A tryptophan, carried on a helix just ahead of a pair of glycines, is the most distinctive residue of the site considered here, on a DUF3800 domain-containing protein from Microbispora. The site also takes in a largely nonpolar stretch of strands and a loop near the amino terminus.

The target has the sequence MALLAFIDESMRRRSGDAYVYALAAVLLEEHVCAELRERMLGLRVGRSQTIHWRDESPARHVLIAEAVARMPLRAMVVVDIYPENGKAERARRICLDRLLCELSQQKVETVCIETRDQWHDRRDRALVDALRGAGRVERGLRAQWRRSTDEPLLWLADVLVGSVVWWLGGEGESFDIIRQMIEFL

The starting design, a minibinder of 70 residues, has the sequence MFKIKKVENEDDLSPPALKVYKEFLKLVKKAKKNKTLVIGDPVPVKDPKTGKIIRILFVKHRGNVWILSD

Folding the sequences together gives this model.
């Protein structure tokens, strides 16, 4: 049926000679979204309102990855490796351009992106509009910007992209659990 | 934590790293032309400087090759 994508970013500080920026889309059929939201809500612990990979312990990473491995989803991940300090927004533009074009080719109807602030979200929207105008994504592709607290499926994207960035930092246990769900672009 | 270094010249790779790199290049040749990213698997190798077993991982991204290592 209708196919939706939930998008989140992850990055790590410089390691050796380069930075890593990654963007993931979790692709879901609309009919499973309500159930998967409930599963993500159920994974919270303590007083946390959300799940955020960077704030979770290694043991929690494994537990969350095991739960995600049982979900009917697939993910696409784009990675940018670059030597320049202060170029995360350039990396985002490169990754988001590639990801949106692929999602359109996959016939995704709606993409949901985590909101950041007015300035950054305007730049995201401008990219989507430019890609539509150039015929590089379907004109009917809808983009939404939502807060992480309002959309638990964004936490799912955070888990997928976080596991990749942790793997590229040498911590691959959780990634090994879910890697079969991930296509690198 | 992996340290990321650009591979400028194959001759700078240690013999065990070069062996892993050549296997990685087979993955690169199999990759679809439209992919901008190819990531190998971490491979344990003996670090010639320390004698310790370390992991190395090659990534090709947009024409650049990176080695990630412990």
């Amino acid at each position: 049926m209708a196919l939706l994508a939930f998008i989140d970013e992850s990055m790590r500080r410089r390691s050796g000679d380069a930075y890593v920026y990654a963007l993931a889309a979790v692709l879901l059929e609309e009919h499973v979204c309500a159930e998967l939201r409930e599963r993500m809500l159920g994974l919270r612990v303590g007083r946390s309102q959300t799940i955020h990979w960077r704030d979770e312990s290694p043991a929690r990473h494994v537990l969350i990855a095991e739960a995600v491995a049982r979900m009917p989803l697939r993910a696409m991940v784009v990675v940018d490796i670059y030597p320049e300090n202060g170029k995360a927004e350039r990396a985002r533009r490169i990754c988001l351009d590639r990801l949106l074009c692929e999602l359109s080719q996959q016939k995704v109807e709606t993409v949901c992106i985590e909101t950041r602030d007015q300035w950054h979200d305007r730049r995201d929207r401008a990219l989507v509009d430019a890609l539509r105008g150039a015929g590089r994504v379907e004109r009917g592709l809808r983009a939404q910007w939502r807060r992480s607290t309002d959309e638990p499926l964004l936490w799912l994207a955070d888990v997928l992209v976080g596991s990749v960035v942790w793997w590229l930092g040498g911590e691959g246990e959780s990634f090994d659990i879910i890697r079969q769900m991930i296509e690198f672009l | 934590m992996f340290k990321i270094k650009k591979v400028e010249n194959e001759d700078d790779l240690s013999p065990p790293a070069l062996k892993v790199y050549k296997e990685f290049l087979k993955l690169v040749k199999k990759a679809k032309k439209n992919k901008t990213l190819v990531i190998g698997d971490p491979v344990p190798v003996k670090d010639p400087k320390t004698g310790k077993i370390i992991r190395i991982l090659f990534v090709k991204h947009r024409g650049n090759v990176w080695i990630l290592s412990d």

Binding has not been measured, and every structure and outcome described here comes from computational prediction. In the starting complex, the binder's amino terminus runs along the target loop from Ser15 to Ala18, its second strand lies against the target's Trp167 and Phe184, and its fourth and fifth strands face the target's Ile81 and Leu168. Each design applies a script-chosen edit to the best design so far, the incumbent, and is compared with it.

The first design carries A17T, and predicted affinity for the target is maintained. Position 17 lies in the binder's first helix, where neither alanine nor threonine makes lasting contact with the target. New backbone hydrogen bonds appear elsewhere, from binder Phe2 to target Arg12 and from binder Thr36 to target Leu185, without evident benefit. The starting design remains the incumbent.

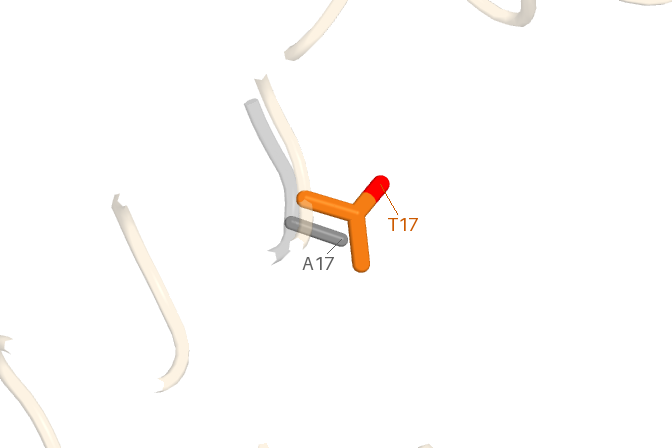
The A17T edit, with the old side chain gray and the new one orange; target residues, blue in the close-ups, are too distant to be drawn here. Each close-up shows one of several predicted models, with close polar atoms joined by dashes; the description keeps to bonds found in a majority of the models.

Introducing H61T in the fourth strand brings an improvement in predicted binding. Like the histidine, Thr61 hydrogen-bonds to the backbone of target Val79 and rests against Asp80. It gives up the hydrogen bond to Asp80 but reaches target Ile81, while binder Arg62 forms a salt bridge with Asp80 and binder Thr36 gains contacts with target Arg98 and Leu185. A smaller side chain may let this region settle more closely. H61T is carried forward.

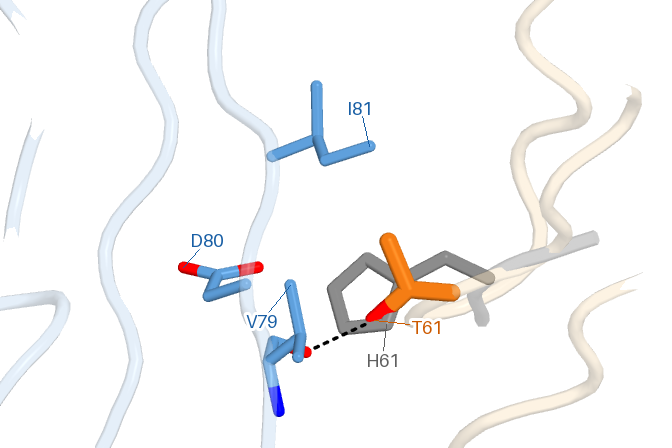
The H61T edit beside target Val79, Asp80 and Ile81.

Set against the new incumbent, the T36Y design is indistinguishable in modelled binding. In this binder loop, threonine touches target Arg98 and hydrogen-bonds to the backbone of Leu185. Tyrosine keeps the Arg98 contact and the main-chain pairing with Leu185, but trades the side-chain hydrogen bond for packing against target Val78 and Ile94. Gain and loss may cancel, and the edit is not kept.

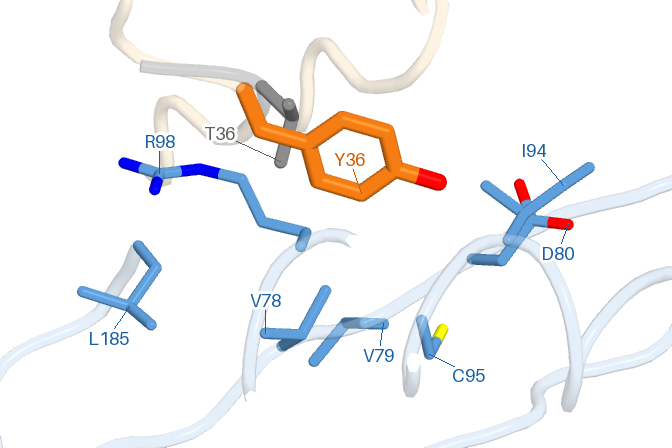
The T36Y edit among target residues including Val78, Ile94, Arg98 and Leu185.

With I4L, predicted affinity is sharply down. Ile4, in the binder's first strand, pairs its backbone with target Ser15 and Asp17 and leans on Ser15 and Ala18. Leucine loses that pairing and lies against target Arg14, Ala18 and Ile81, while the backbone hydrogen bond of binder Phe2 moves from Ser15 to Arg14. Isoleucine's branched beta carbon favors an extended backbone, which plausibly keeps this segment in register with the target loop.

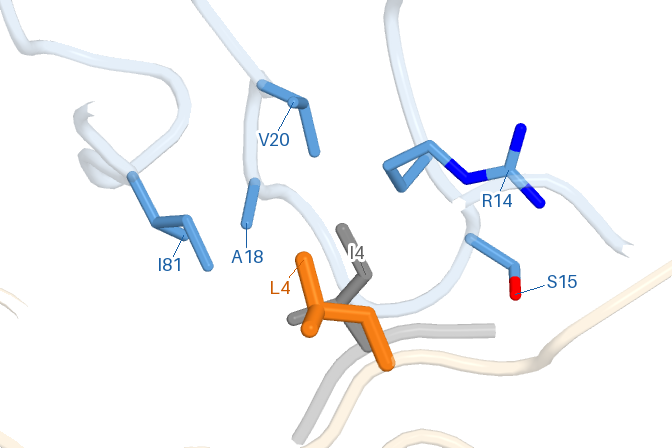
The I4L edit with target Arg14, Ser15, Ala18, Val20 and Ile81.

Swapping in W66Y is expected to leave a weaker binder. From the fifth strand, Trp66 spans target Ala18, Ile81 and Pro83. Tyrosine retains only Ile81, although it adds a hydrogen bond to that residue's backbone. The new polar contact apparently cannot replace the broad surface of the indole ring.

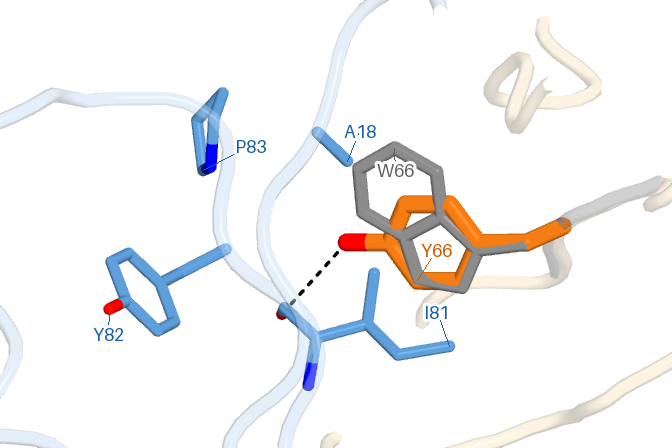
The W66Y edit with target Ala18, Ile81, Tyr82 and Pro83.

The next design carries I4F, and computed affinity worsens. Phenylalanine preserves the isoleucine's backbone pairing and packing along the target loop and extends to target Val20 and Ile81, while binder Trp66 gains contact with target Asp17. The contacts alone do not explain the loss. The ring may be accommodated only with some strain, since touching more of a target does not guarantee a better fit.

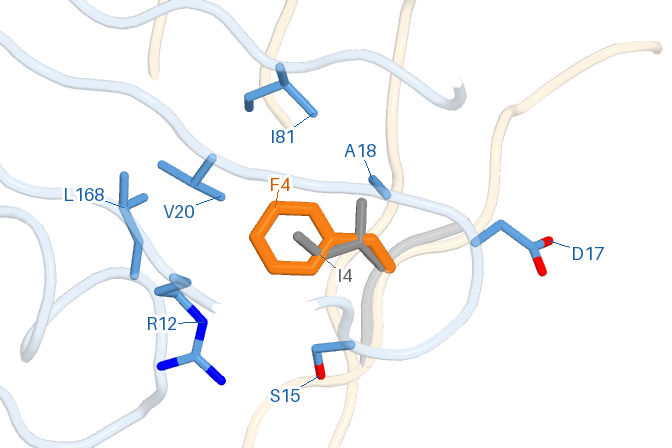
The I4F edit among target residues including Ser15, Asp17, Ala18, Val20 and Ile81.

Introducing L68V brings a decline in predicted binding. Leu68, on the binder's fifth strand, sits against target Leu168, which the shorter valine only grazes. Binder Arg55 also ceases to pack against target Gly170. Valine suits a strand well, but here it seems to lack the reach needed for a close hydrophobic contact.

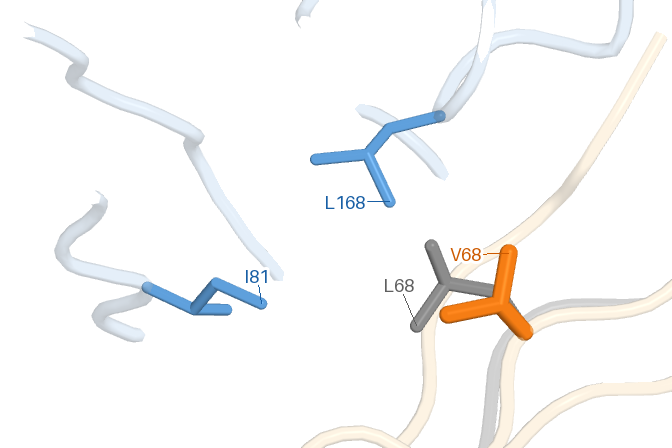
The L68V edit beside target Ile81 and Leu168.

Compared with the incumbent, the T36M design is superior in modelled binding. Methionine gives up the threonine's side-chain hydrogen bond, keeps the main-chain pairing with target Leu185 and the contact with Arg98, and adds target Val78, Asp80 and Ile94. Tyrosine reaches much of the same surface without benefit, so the advantage may lie in a flexible side chain conforming to it better than a rigid ring. T36M joins H61T in the incumbent.

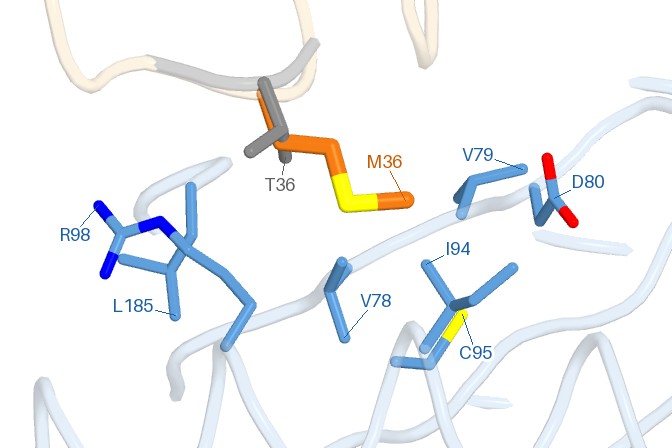
The T36M edit among target residues including Val78, Asp80, Ile94, Arg98 and Leu185.

With W66F, predicted affinity falls steeply. In the current incumbent, Trp66 covers target Ala18, Ile81 and Tyr82. Phenylalanine meets Ile81 alone, and binder Lys3 loses its contact with target Gly16. Both smaller aromatics thus fail to bridge the target's loop and strand, which suggests that the size of the ring system matters at this position.

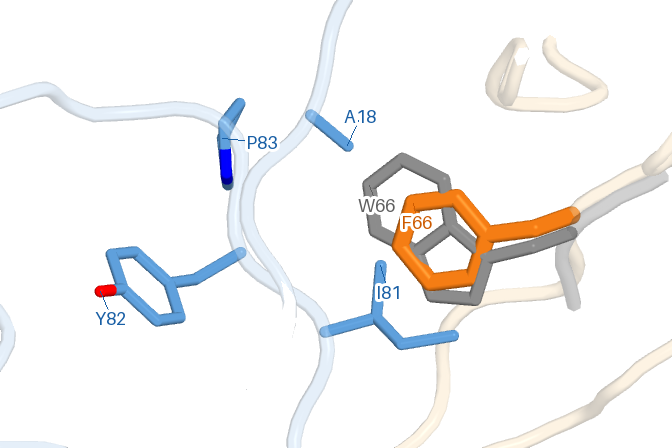
The W66F edit with target Ala18, Ile81, Tyr82 and Pro83.

Swapping in K5R is expected to leave an equally good binder. At this first-strand position, lysine and arginine alike make only glancing contact with target Asp17. The edit conserves the positive charge, neither residue forms a persistent salt bridge to the target, and the incumbent keeps its lysine.

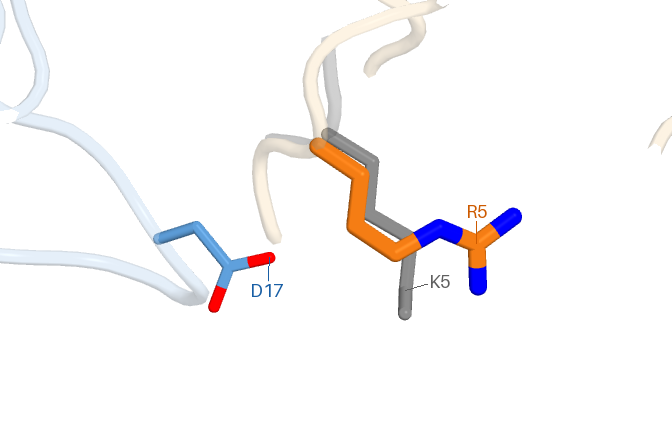
The K5R edit beside target Asp17.

Another design carries T61N, and computed affinity holds level. Asparagine keeps the hydrogen bond to the backbone of target Val79 and the packing against Ile81, and adds a hydrogen bond to the Ile81 backbone. However, binder positions 36, 61 and 62 all stop packing against target Asp80, and Met36 also leaves target Ile94. These changes may offset one another, and Thr61 stays.

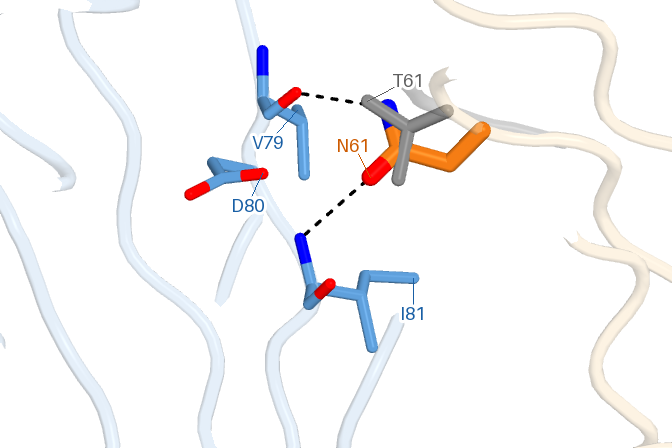
The T61N edit beside target Val79, Asp80 and Ile81.

Introducing L68Y brings a large decline in predicted binding. Tyrosine rests against target Leu168, as leucine does, and also hydrogen-bonds to its backbone. Binder Phe2, however, loses its packing against target Leu168 and Gly169 and its backbone pairing with Gly169. The bulkier residue probably crowds Phe2 off this shared surface, and new contacts at binder Lys35 and Thr61 do not compensate.

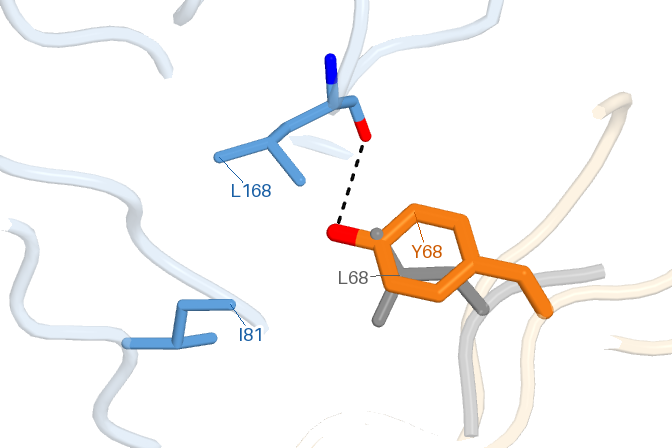
The L68Y edit beside target Ile81 and Leu168.

Set against the incumbent, the F2L design is far inferior in modelled binding. From the binder's amino-terminal loop, Phe2 lies across target Leu168, Gly169 and Gly170, while its backbone hydrogen-bonds to Ser15 and Gly169. Leucine merely brushes target Arg14. The disturbance spreads, as binder Lys3 leaves target Gly16 and binder Ile4 loses its pairing with Ser15. Glycines expose backbone on which a flat ring can rest, and that fit likely anchors the whole segment.

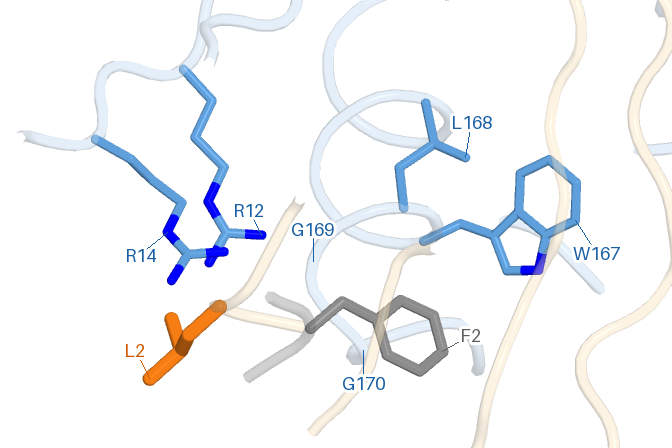
The F2L edit with target Arg12, Arg14, Trp167, Leu168, Gly169 and Gly170.

With T61V, predicted affinity is flat. Valine has nearly the shape of threonine but no hydroxyl, and it keeps the contact with target Ile81 while losing the hydrogen bond to Val79 and the packing against Asp80. That hydrogen bond therefore appears dispensable. Threonine, asparagine and valine are all smaller than histidine and all touch Ile81, which may be what counts. The incumbent is unchanged.

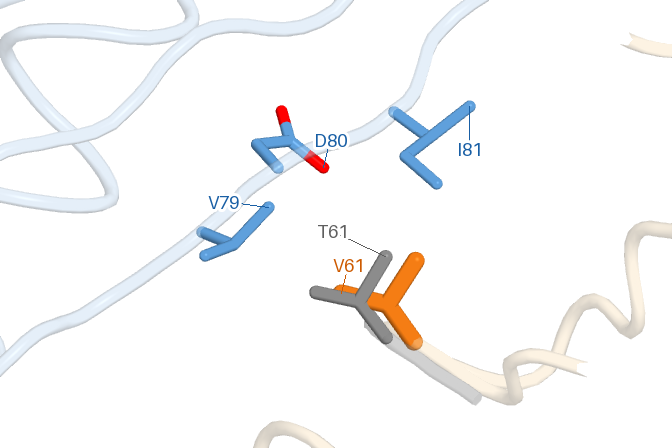
The T61V edit beside target Val79, Asp80 and Ile81.

Swapping in R55P is expected to weaken binding. Arg55, on the binder's fourth strand, lies against target Gly170 and hydrogen-bonds to its backbone, whereas proline holds no lasting contact. The salt bridge from binder Asp41 to target Arg179 also disappears, as do the contacts of binder Lys3 and Thr61 with target Gly16 and Asp80, respectively. Proline lacks an amide hydrogen and fits poorly in a sheet, which could explain such scattered losses.

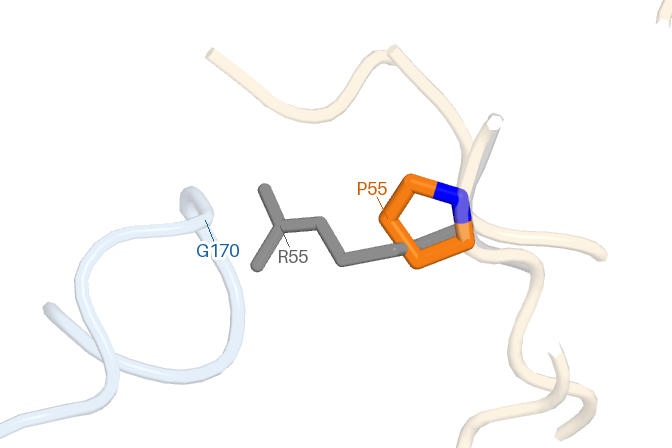
The R55P edit beside target Gly170.

A further design carries L57I, and computed affinity worsens. Leu57, also on the fourth strand, only skims target Leu168. Isoleucine loses even this, and binder Lys3 parts from target Gly16. Such small contact changes do not fully explain the result, though moving the side chain's branch point might disturb packing within the binder.

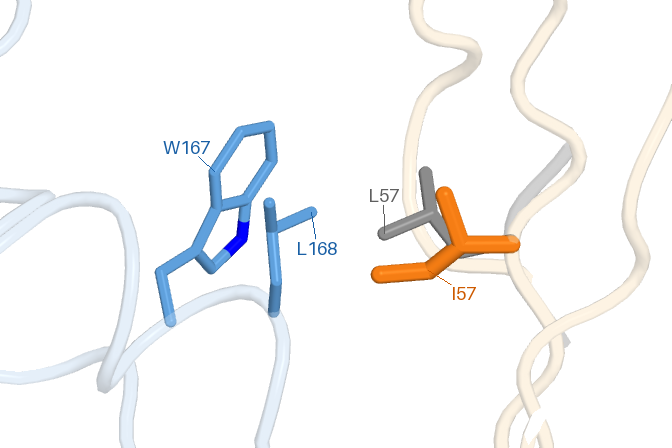
The L57I edit with target Trp167 and Leu168.

Introducing V59K brings a large decline in predicted binding. Val59 projects from the fourth strand onto target Ile81. With lysine in its place, the binder cannot be positioned reliably on the target, so no new contacts can be described. A long, charged side chain is presumably costly to bury against this nonpolar surface.

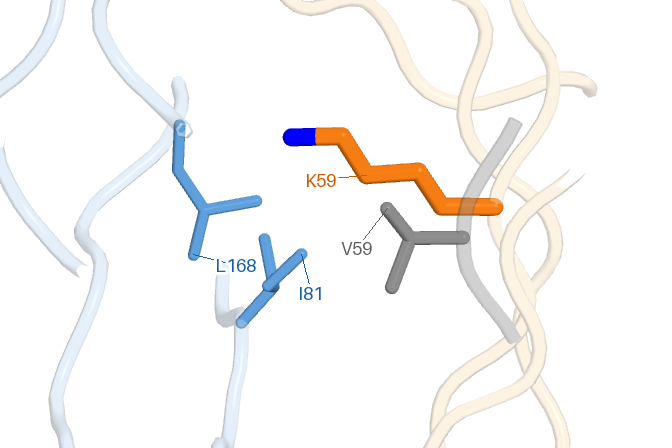
The V59K edit with target Ile81 and Leu168.

When L68V is tried on the incumbent that now includes Met36, its modelled binding is again inferior. Valine once more scarcely reaches target Leu168, where leucine packs, and this time binder Lys3 loses contact with target Gly16. The same result in both backgrounds strengthens the inference that valine is too short here.

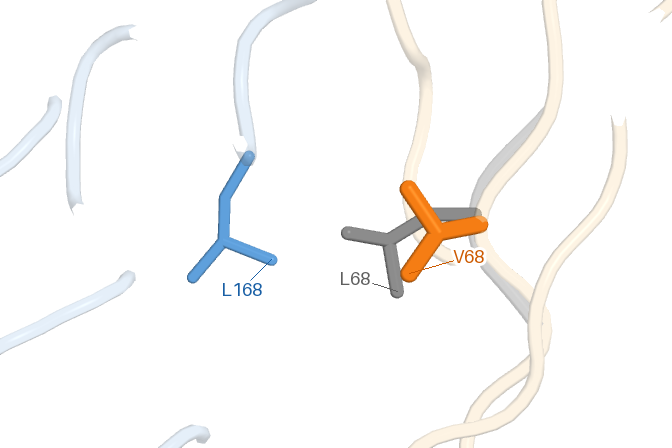
The L68V edit beside target Leu168.

The best design overall carries H61T and T36M, and it is predicted to bind far better than the starting design, with a confidently modelled interface.

Its sequence is MFKIKKVENEDDLSPPALKVYKEFLKLVKKAKKNKMLVIGDPVPVKDPKTGKIIRILFVKTRGNVWILSD

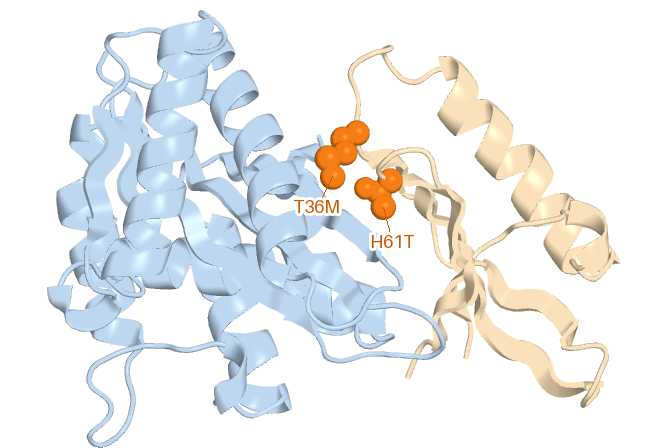
The whole final complex, with the target pale blue, the binder pale orange and the side chains that differ from the start shown as orange spheres.

Against this target, the predictions favor a binder that combines backbone pairing with nonpolar side chains of closely matched size. At the binder's amino terminus, they favor phenylalanine at position 2, lying over the target's Leu168 and adjoining glycines, and isoleucine at position 4, paired with the target's Ser15 and Asp17. Around target Ile81, they favor nonpolar valine at binder position 59, a compact residue at 61, whether polar or not, and the full breadth of tryptophan at 66. Position 68 does best with leucine, which reaches target Leu168 without displacing binder Phe2, and position 36 with methionine, spread over target Val78, Ile94 and Arg98.

Binder Leu37 and Ile39 add packing against target Phe184, with Ile39 also meeting Trp167, and binder Asp41 and Arg62 form salt bridges with target Arg179 and Asp80, although no edit tests these positions. The predictions disfavor lysine at binder position 59, proline in place of Arg55, smaller rings at 66, leucine at 2, a ring at 4, and a shorter or bulkier residue at 68. Even exchanges between leucine and isoleucine, at positions 4 and 57, lower predicted affinity, which suggests that this surface selects for side-chain shape as well as hydrophobicity.